The target is a glyoxalase from Actinomycetes, and the sequence studied may be a single domain of it. The site consists mostly of loops, with parts of neighbouring strands and helices, and mixes nonpolar and charged residues.

Target sequence: MRLHHVQVGCPRGGEDDARRFYGEGLGMVEVDKPPLLAGRGGCWFRSYADDRAGGRVVAAEIHVGVDVPATPGRRAHPALVVDHVQELEDIARRLRDLGFVVDTTERHTFPGYERFHAVDAAGNRVEVMAEAGAGRSGDR

Starting nanobody (VHH) sequence: QLQLVESGGGLVQAGGSLRLSCTASGSTFAMGWFRQGPGKEREFVAYINFNLGRIYYADSVKGRFTISRDNAKNTLYLQMNSLKSEDTAVYYCAALDWKNVGDMVWGKGTRVTVSS

A model of the two together, with the target as the first chain:
């Protein structure tokens, strides 16, 4: 069993603000929706990692769908891992510069990690984390 | 603790107008209106993200409803025009709480009944 994606909601017309958060802020890559689903609105984002063969694989995928407000499970959120603490700090800075809420009060409360929580334009919680003391890129 | 108090609900004939108010006890970065009709789930109506300066409406109310804020009074408004029977619901004010990022704080609601 492996995770394929997480779906989050946005209001209709909120896709550009989602692009600011997931694209510009988090550094995820927007990908085309399948043609059958393209008329539903929303936007999809991926991040990639290298595999052993030197290829690229999808490391994380978020689907932003037109569906607001979401659910009783509003505390549910994706947690995205980055390679090192400097990348974590760069993302937090970019999100704040774009006008998003970034909460660092839990930065040191998860053993082995540093982290922050952020809120996208539609109010979805997202967690970003790095292994504590991580200073190595994924490229050896 | 952030608290929200709604007012302005009532009985109105179809085609009429009402203005809902919601006063917050503290600052927030986003506020909105949601509604729950009889036998239905709570649904989105309108939302303001103050940090981004962005306003969103549900398709069912776009062009008829206007959301706004009076910063000096810390009060959110919903101007509802051209009301229809399908707008009959309990209307809830909601805000995003800084203490639990992503948690919604809800008011108790104000009832709107649209009669034909």
């Amino acid at each position: 069993m492996r995770l394929h994606h997480v779906q989050v909601g946005c209001p209709r017309g909120g896709e550009d603000d989602a692009r600011r958060f997931y694209g510009e802020g988090l550094g995820m890559v927007e990908v085309d929706k399948p043609p059958l689903l393209a008329g539903r609105g929303g936007c999809w984002f991926r991040s990639y990692a290298d595999d052993r063969a030197g290829g690229r694989v999808v490391a994380a995928e978020i689907h932003v769908g037109v569906d607001v407000p979401a659910t009783p499970g509003r505390r549910a959120h994706p947690a995205l891992v980055v390679d090192h603490v400097q990348e974590l700090e760069d993302i937090a800075r970019r999100l704040r510069d774009l006008g998003f809420v970034v909460d660092t009060t839990e930065r040191h409360t998860f053993p082995g990690y540093e982290r922050f929580h952020a809120v996208d334009a539609a109010g979805n919680r997202v967690e970003v984390m790095a292994e504590a003391g991580a200073g190595r890129s994924g490229d050896r | 603790q952030l608290q929200l108090v709604e007012s302005g609900g009532g009985l109105v004939q179809a085609g009429g107008s009402l203005r809902l108010s919601c006063t917050a006890s503290g600052s927030t970065f986003a506020m909105g209106w949601f509604r729950q009709g009889p036998g239905k789930e709570r649904e989105f109506v309108a939302y303001i993200n103050f940090n981004l300066g962005r306003i969103y409406y549900a398709d069912s109310v776009k062009g008829r409803f206007t959301i706004s804020r009076d910063n000096a009074k810390n009060t959110l408004y919903l101007q509802m025009n051209s009301l229809k029977s399908e707008d009959t619901a309990v209307y809830y004010c909601a805000a995003l709480d800084w203490k639990n990022v992503g948690d919604m704080v809800w008011g108790k609601g104000t009832r709107v009944t649209v009669s034909s």

All structures and binding outcomes here are computational estimates, and none has been measured. Numbering is sequential along each chain rather than by an antibody scheme. Every mutation is in the binder, and each trial builds on the best design so far.

## Trial 1: Gly102Leu and Asp103Glu

Gly102Leu and Asp103Glu, in the third complementarity-determining region (CDR3), give a poorer predicted binder than the starting design. One replaces a flexible glycine and the other lengthens an acidic side chain. Neither design can be placed reliably on the target, so contacts cannot explain the difference.

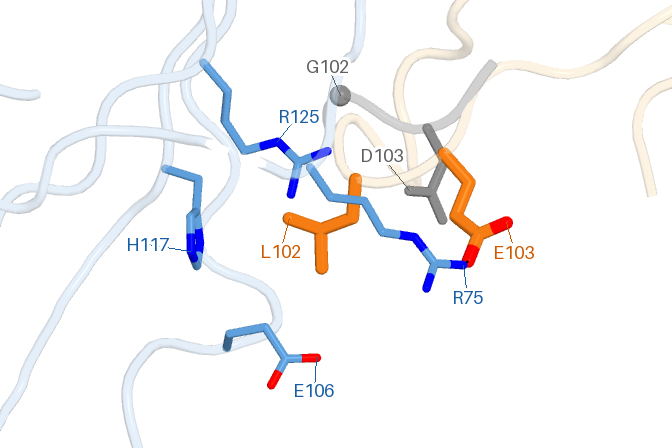
Gly102Leu and Asp103Glu near target Arg75, His117 and Arg125, with the old binder overlaid on the new pose, old side chains gray, new ones orange and target residues blue. Dashes in these pictures mark polar contacts in a single prediction; the text follows the consensus of the predictions, so the two can differ.

## Trial 2: Tyr56Arg, Asn100Gly and Asp103Glu

Combining Tyr56Arg, at the end of the CDR2 hairpin, with Asn100Gly and Asp103Glu in CDR3 is expected to reduce affinity. The binding geometry remains uncertain. Asp103Glu recurs here, but again with other mutations, so its own effect is unknown.

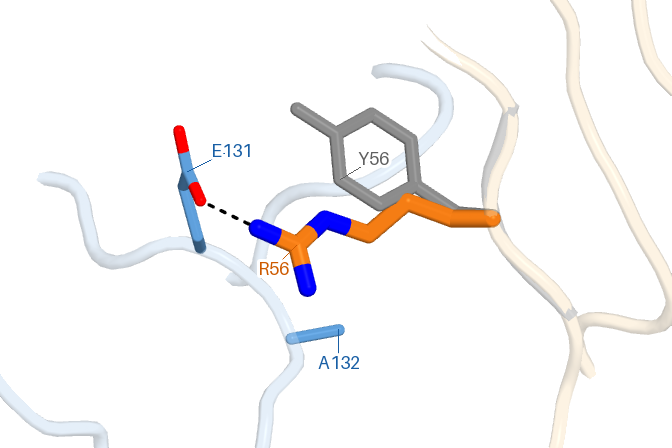
Tyr56Arg near target Glu131 and Ala132, with the old binder overlaid on the new pose.

## Trial 3: Arg54His and Asp103Tyr

With Arg54His in CDR2 and Asp103Tyr in CDR3, the nanobody underperforms in silico. Both mutations exchange a charged side chain for a largely neutral ring, although no dependable model shows whether this costs a contact.

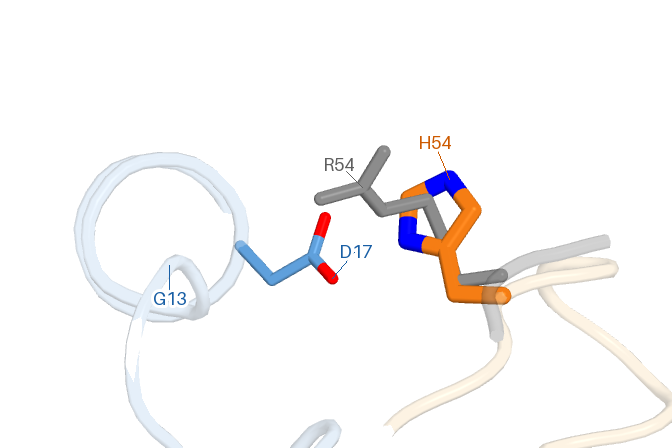
Arg54His beside target Gly13 and Asp17.

## Trial 4: Tyr47Asn, Tyr56Thr and Met104Tyr

Tyr47Asn, Tyr56Thr and Met104Tyr yield a poorer predicted binder. Aromatic residues at both ends of the CDR2 hairpin become small and polar, while CDR3 gains a ring. The complex is too uncertain to reveal which change matters.

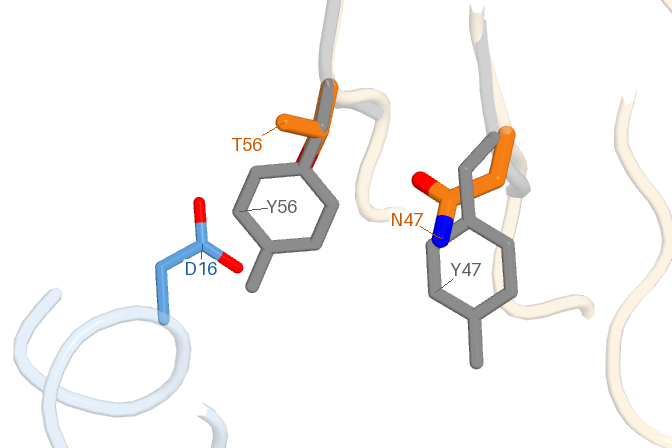
Tyr56Thr and Tyr47Asn with target Asp16, the old binder overlaid on the new pose.

## Trial 5: Tyr47Glu

On its own, Tyr47Glu is expected to reduce affinity, leaving the starting design as the best design so far. An acid seems to suit the start of CDR2 less well than tyrosine, though there are no trustworthy contacts to say why.

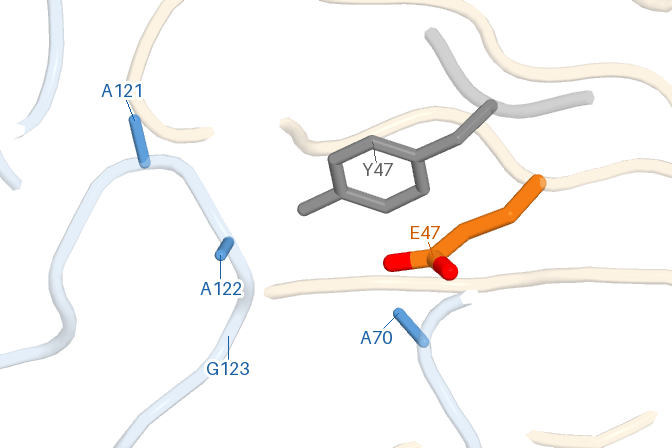
Tyr47Glu near target Ala70, Ala121, Ala122 and Gly123.

## Trial 6: Tyr47Leu and Met104Trp

The variant carrying Tyr47Leu and Met104Trp outperforms the starting design in silico, and both mutations are carried forward. A well-defined complex now emerges, with binder Leu47 resting against target Ala122 and binder Trp104 lying over target Pro72 and Gly73. Leucine plausibly suits the alanine's methyl group, while a flat indole can cover a proline ring and the adjacent backbone. The gain cannot be assigned to either mutation alone.

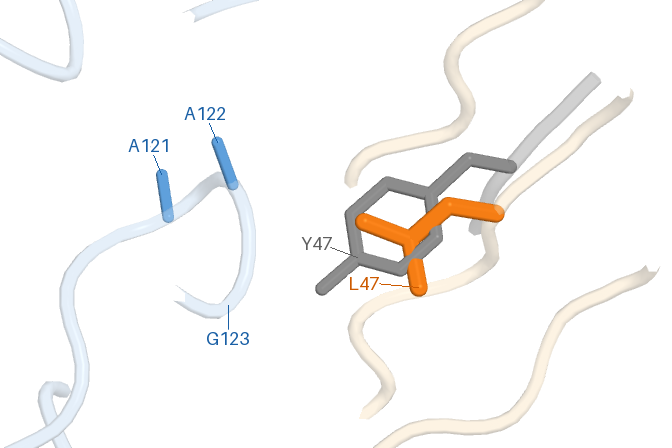
Tyr47Leu beside target Ala121, Ala122 and Gly123.

## Trial 7: Arg54Glu and Asp103Leu

Together, Arg54Glu and Asp103Leu are expected to reduce affinity greatly. Beforehand, binder Arg54 forms a salt bridge with target Asp17, despite the nearby target Arg20, and binder Asp103 pairs with target Arg75 and Arg125. Afterwards, the nanobody has no reliable placement. Reversing one charge and removing the other probably destroys the electrostatic match.

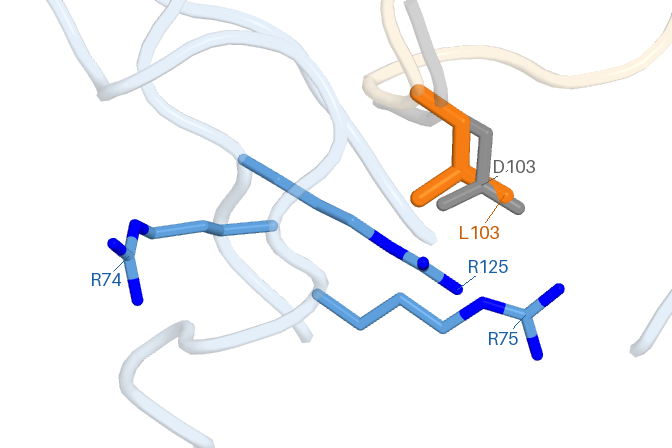
Asp103Leu near target Arg74, Arg75 and Arg125.

## Trial 8: Arg54Trp and Val101His

Arg54Trp with the CDR3 mutation Val101His makes a far poorer predicted binder. In the best design so far, binder Val101 nestles against the target's Val101, Asp103 and Val119. Histidine may fit badly there, and tryptophan cannot keep the salt bridge to target Asp17. Either could explain why the modelled complex becomes uncertain.

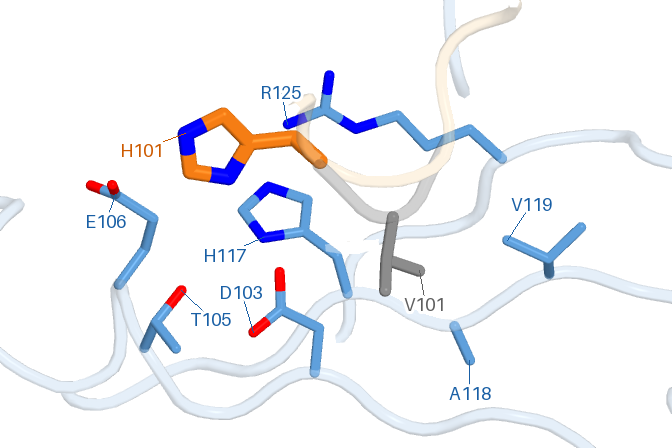
Val101His near target Asp103, His117, Val119 and Arg125, with the variant overlaid on the earlier pose.

## Trial 9: Leu47Tyr and Leu96Phe

The reversion Leu47Tyr, paired with Leu96Phe near the start of CDR3, underperforms in silico. Before the change, binder Leu47 contacts target Ala122 and binder Leu96 only grazes target Val119. The variant's orientation is unresolved. Larger rings may be harder to accommodate at these positions, but their effects cannot be separated.

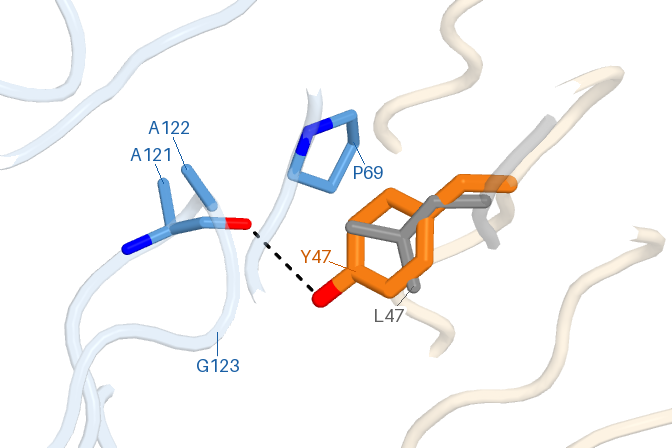
Leu47Tyr near target Pro69, Ala121, Ala122 and Gly123.

## Trial 10: Phe29Tyr, Gly102Leu and Trp104Ala

Introducing Phe29Tyr in CDR1 along with Gly102Leu and Trp104Ala is expected to reduce affinity sharply. Binder Phe29 had lain against target Val101 and Val119, where an added hydroxyl may be unwelcome. Binder Gly102 had brushed target Arg74, Val119 and Arg125, perhaps leaving little room for leucine. Alanine also lacks the ring that covered target Pro72 and Gly73, and no credible arrangement of the complex remains.

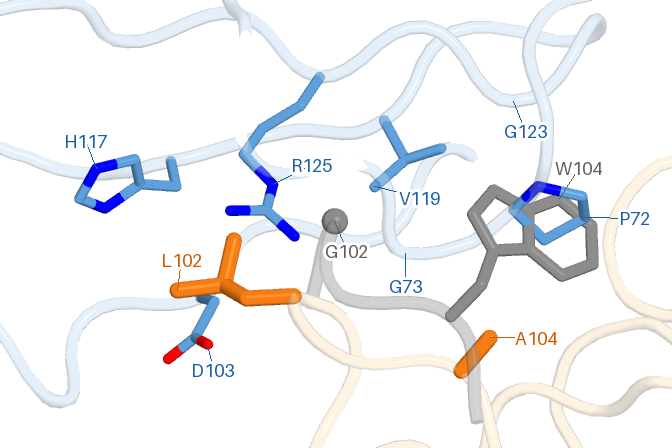
Gly102Leu and Trp104Ala near target Pro72, Gly73, Val119 and Arg125.

## Trial 11: Ala30Leu, Phe50Leu and Trp98Pro

Ala30Leu, Phe50Leu and Trp98Pro, one in each CDR, produce a better predicted binder and are all retained. Binder Leu30 just reaches target Val119 and the stretch from Ala121 to Gly123, whereas alanine made no consistent contact. Binder position 50 has no stable partner before or after. Binder Pro98 gives up tryptophan's contact with target Val101, and binder Phe44, in the framework, loses touch with target Pro69.

These contacts do not readily explain the gain. Leucine might fill spare space or proline might stiffen CDR3, but neither possibility is tested separately.

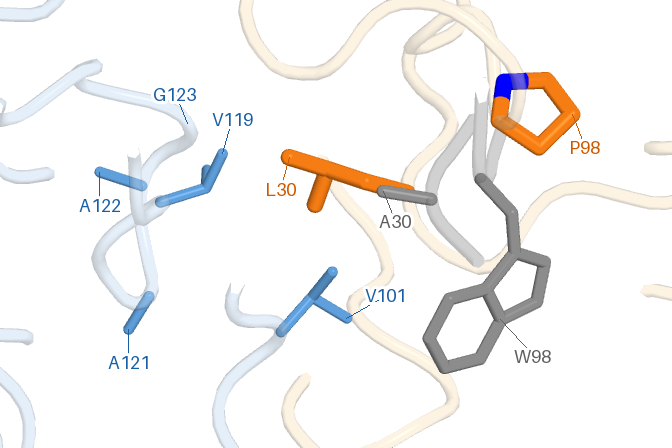
Ala30Leu and Trp98Pro near target Val101, Val119 and Ala121 to Gly123.

## Trial 12: Gly102Ser

The single mutation Gly102Ser is expected to enhance affinity and joins the best design so far. Glycine had hydrogen-bonded to target Arg125 through its backbone, and serine, which brings a small hydroxyl suited to arginine, bonds to the same residue. Elsewhere, binder Phe44, Tyr56 and Pro98 come into contact with target Pro69, Ala121 and Val101, respectively. This suggests that serine steadies CDR3 and helps the wider interface settle.

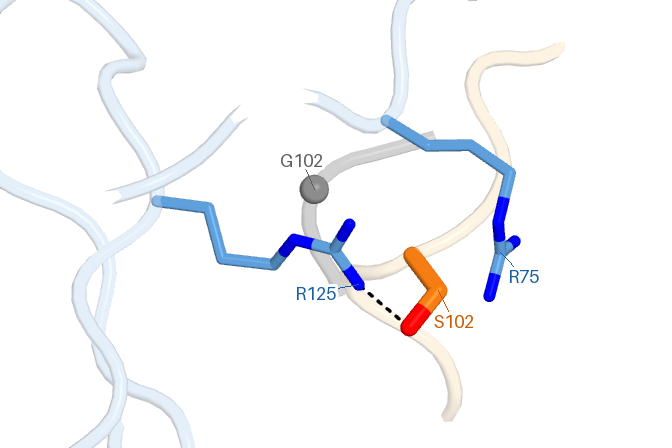
Gly102Ser beside target Arg75 and Arg125.

## Trial 13: Leu52Lys, Ala94Val and Val101Gln

With Leu52Lys in CDR2, Ala94Val at the base of CDR3 and Val101Gln, the design underperforms in silico by a wide margin. Binder Leu52 had sat against target Gly99, Phe100 and Ala121, and binder Ala94 against target Pro72. Binder Val101 had contacted target Asp103 and Val119, with a backbone hydrogen bond to the aspartate. The variant cannot be positioned with confidence, possibly because it adds charge, bulk and polarity where nonpolar side chains already fit.

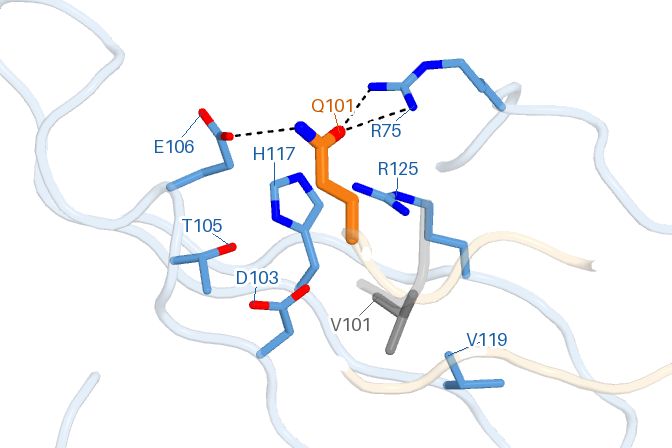
Val101Gln near target Asp103, Thr105, His117, Val119 and Arg125.

## Trial 14: Leu47Tyr, Pro98Glu and Val101Thr

Leu47Tyr, Pro98Glu and Val101Thr result in a poorer predicted binder. Binder Tyr47 trades leucine's contact with target Ala122 for one with target Pro11 and a hydrogen bond to the backbone of target Ala121. Binder Glu98 still touches target Val101, while binder Thr101 keeps valine's packing and hydrogen-bonds to target Asp103 and Arg125.

However, binder Ser102 loses its bond to that arginine, and binder Tyr56 and Leu96 part from target Ala121 and Val119, respectively. The new polar contacts apparently fail to offset these losses.

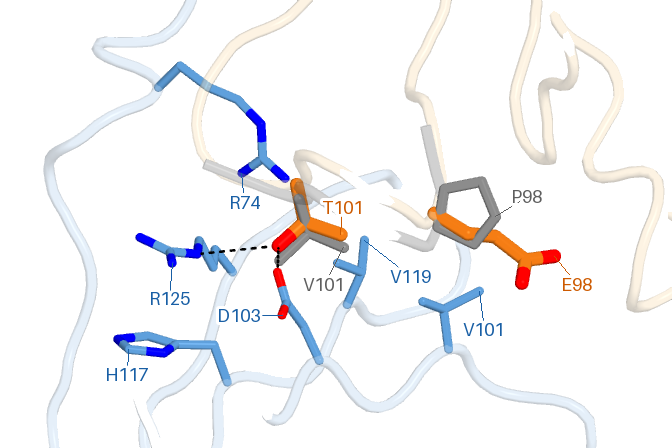
Val101Thr and Pro98Glu near target Val101, Asp103, Val119 and Arg125.

## Trial 15: Arg54Phe, Tyr56Lys and Trp104Val

The combination of Arg54Phe, Tyr56Lys and Trp104Val is expected to reduce affinity severely. Target Asp17 had formed a salt bridge with binder Arg54 and a hydrogen bond with binder Tyr56, which also leaned on target Pro11 and Ala121. Replacing both, while shrinking the side chain over target Pro72, probably weakens separate parts of the interface at once. The variant has no well-defined binding mode.

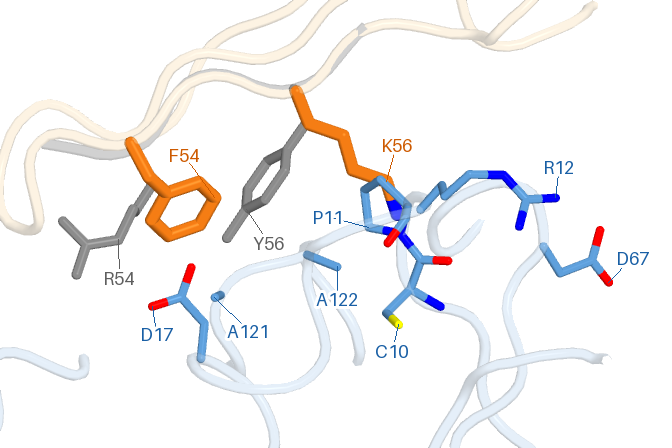
Tyr56Lys and Arg54Phe near target Pro11, Arg12, Asp17 and Ala121, with the variant overlaid on the earlier pose.

## What the target asks of a binder

The overall best design comes from trial 12 and carries Ala30Leu, Tyr47Leu, Phe50Leu, Trp98Pro, Gly102Ser and Met104Trp. It is a far better predicted binder than the starting design, and its interface is modelled with confidence.

Final sequence: QLQLVESGGGLVQAGGSLRLSCTASGSTFLMGWFRQGPGKEREFVALINLNLGRIYYADSVKGRFTISRDNAKNTLYLQMNSLKSEDTAVYYCAALDPKNVSDWVWGKGTRVTVSS

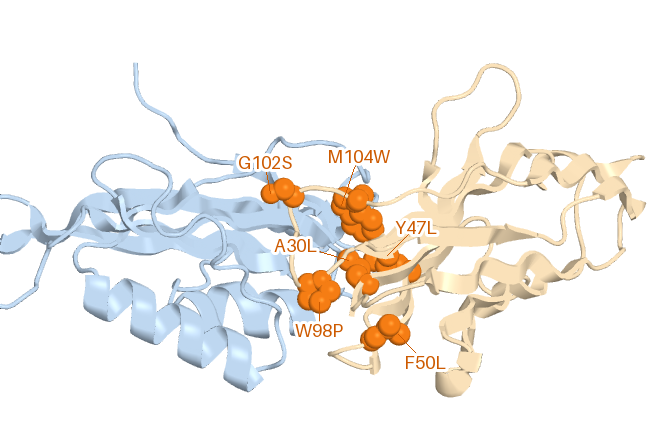
The final complex, with the target pale blue, the binder pale orange and side chains that differ from the start as orange spheres.

The predictions favor nonpolar side chains over the target's proline, alanine and valine surfaces. Binder Trp104 joins Phe34, Ala94 and Trp106 around target Pro72. Binder Leu47 and Leu52 cover target Ala122 and Ala121, while binder Phe29, Leu96, Pro98 and Val101 share the patch formed by target Val101 and Val119.

They also favor complementary partners for the target's charges: binder Arg54 and Tyr56 for target Asp17, binder Asp103 for target Arg75, binder Asp59 for target Arg12, and a small hydrogen-bonding serine at binder position 102 for target Arg125. Only the serine's benefit is isolated by a single mutation.

The predictions argue against glutamate at binder position 47. With less certainty, because the mutations come in groups, they also argue against removing the charges at binder positions 54 and 103, shrinking Trp104, or putting polar or bulkier side chains in place of Leu47, Leu52 and Val101.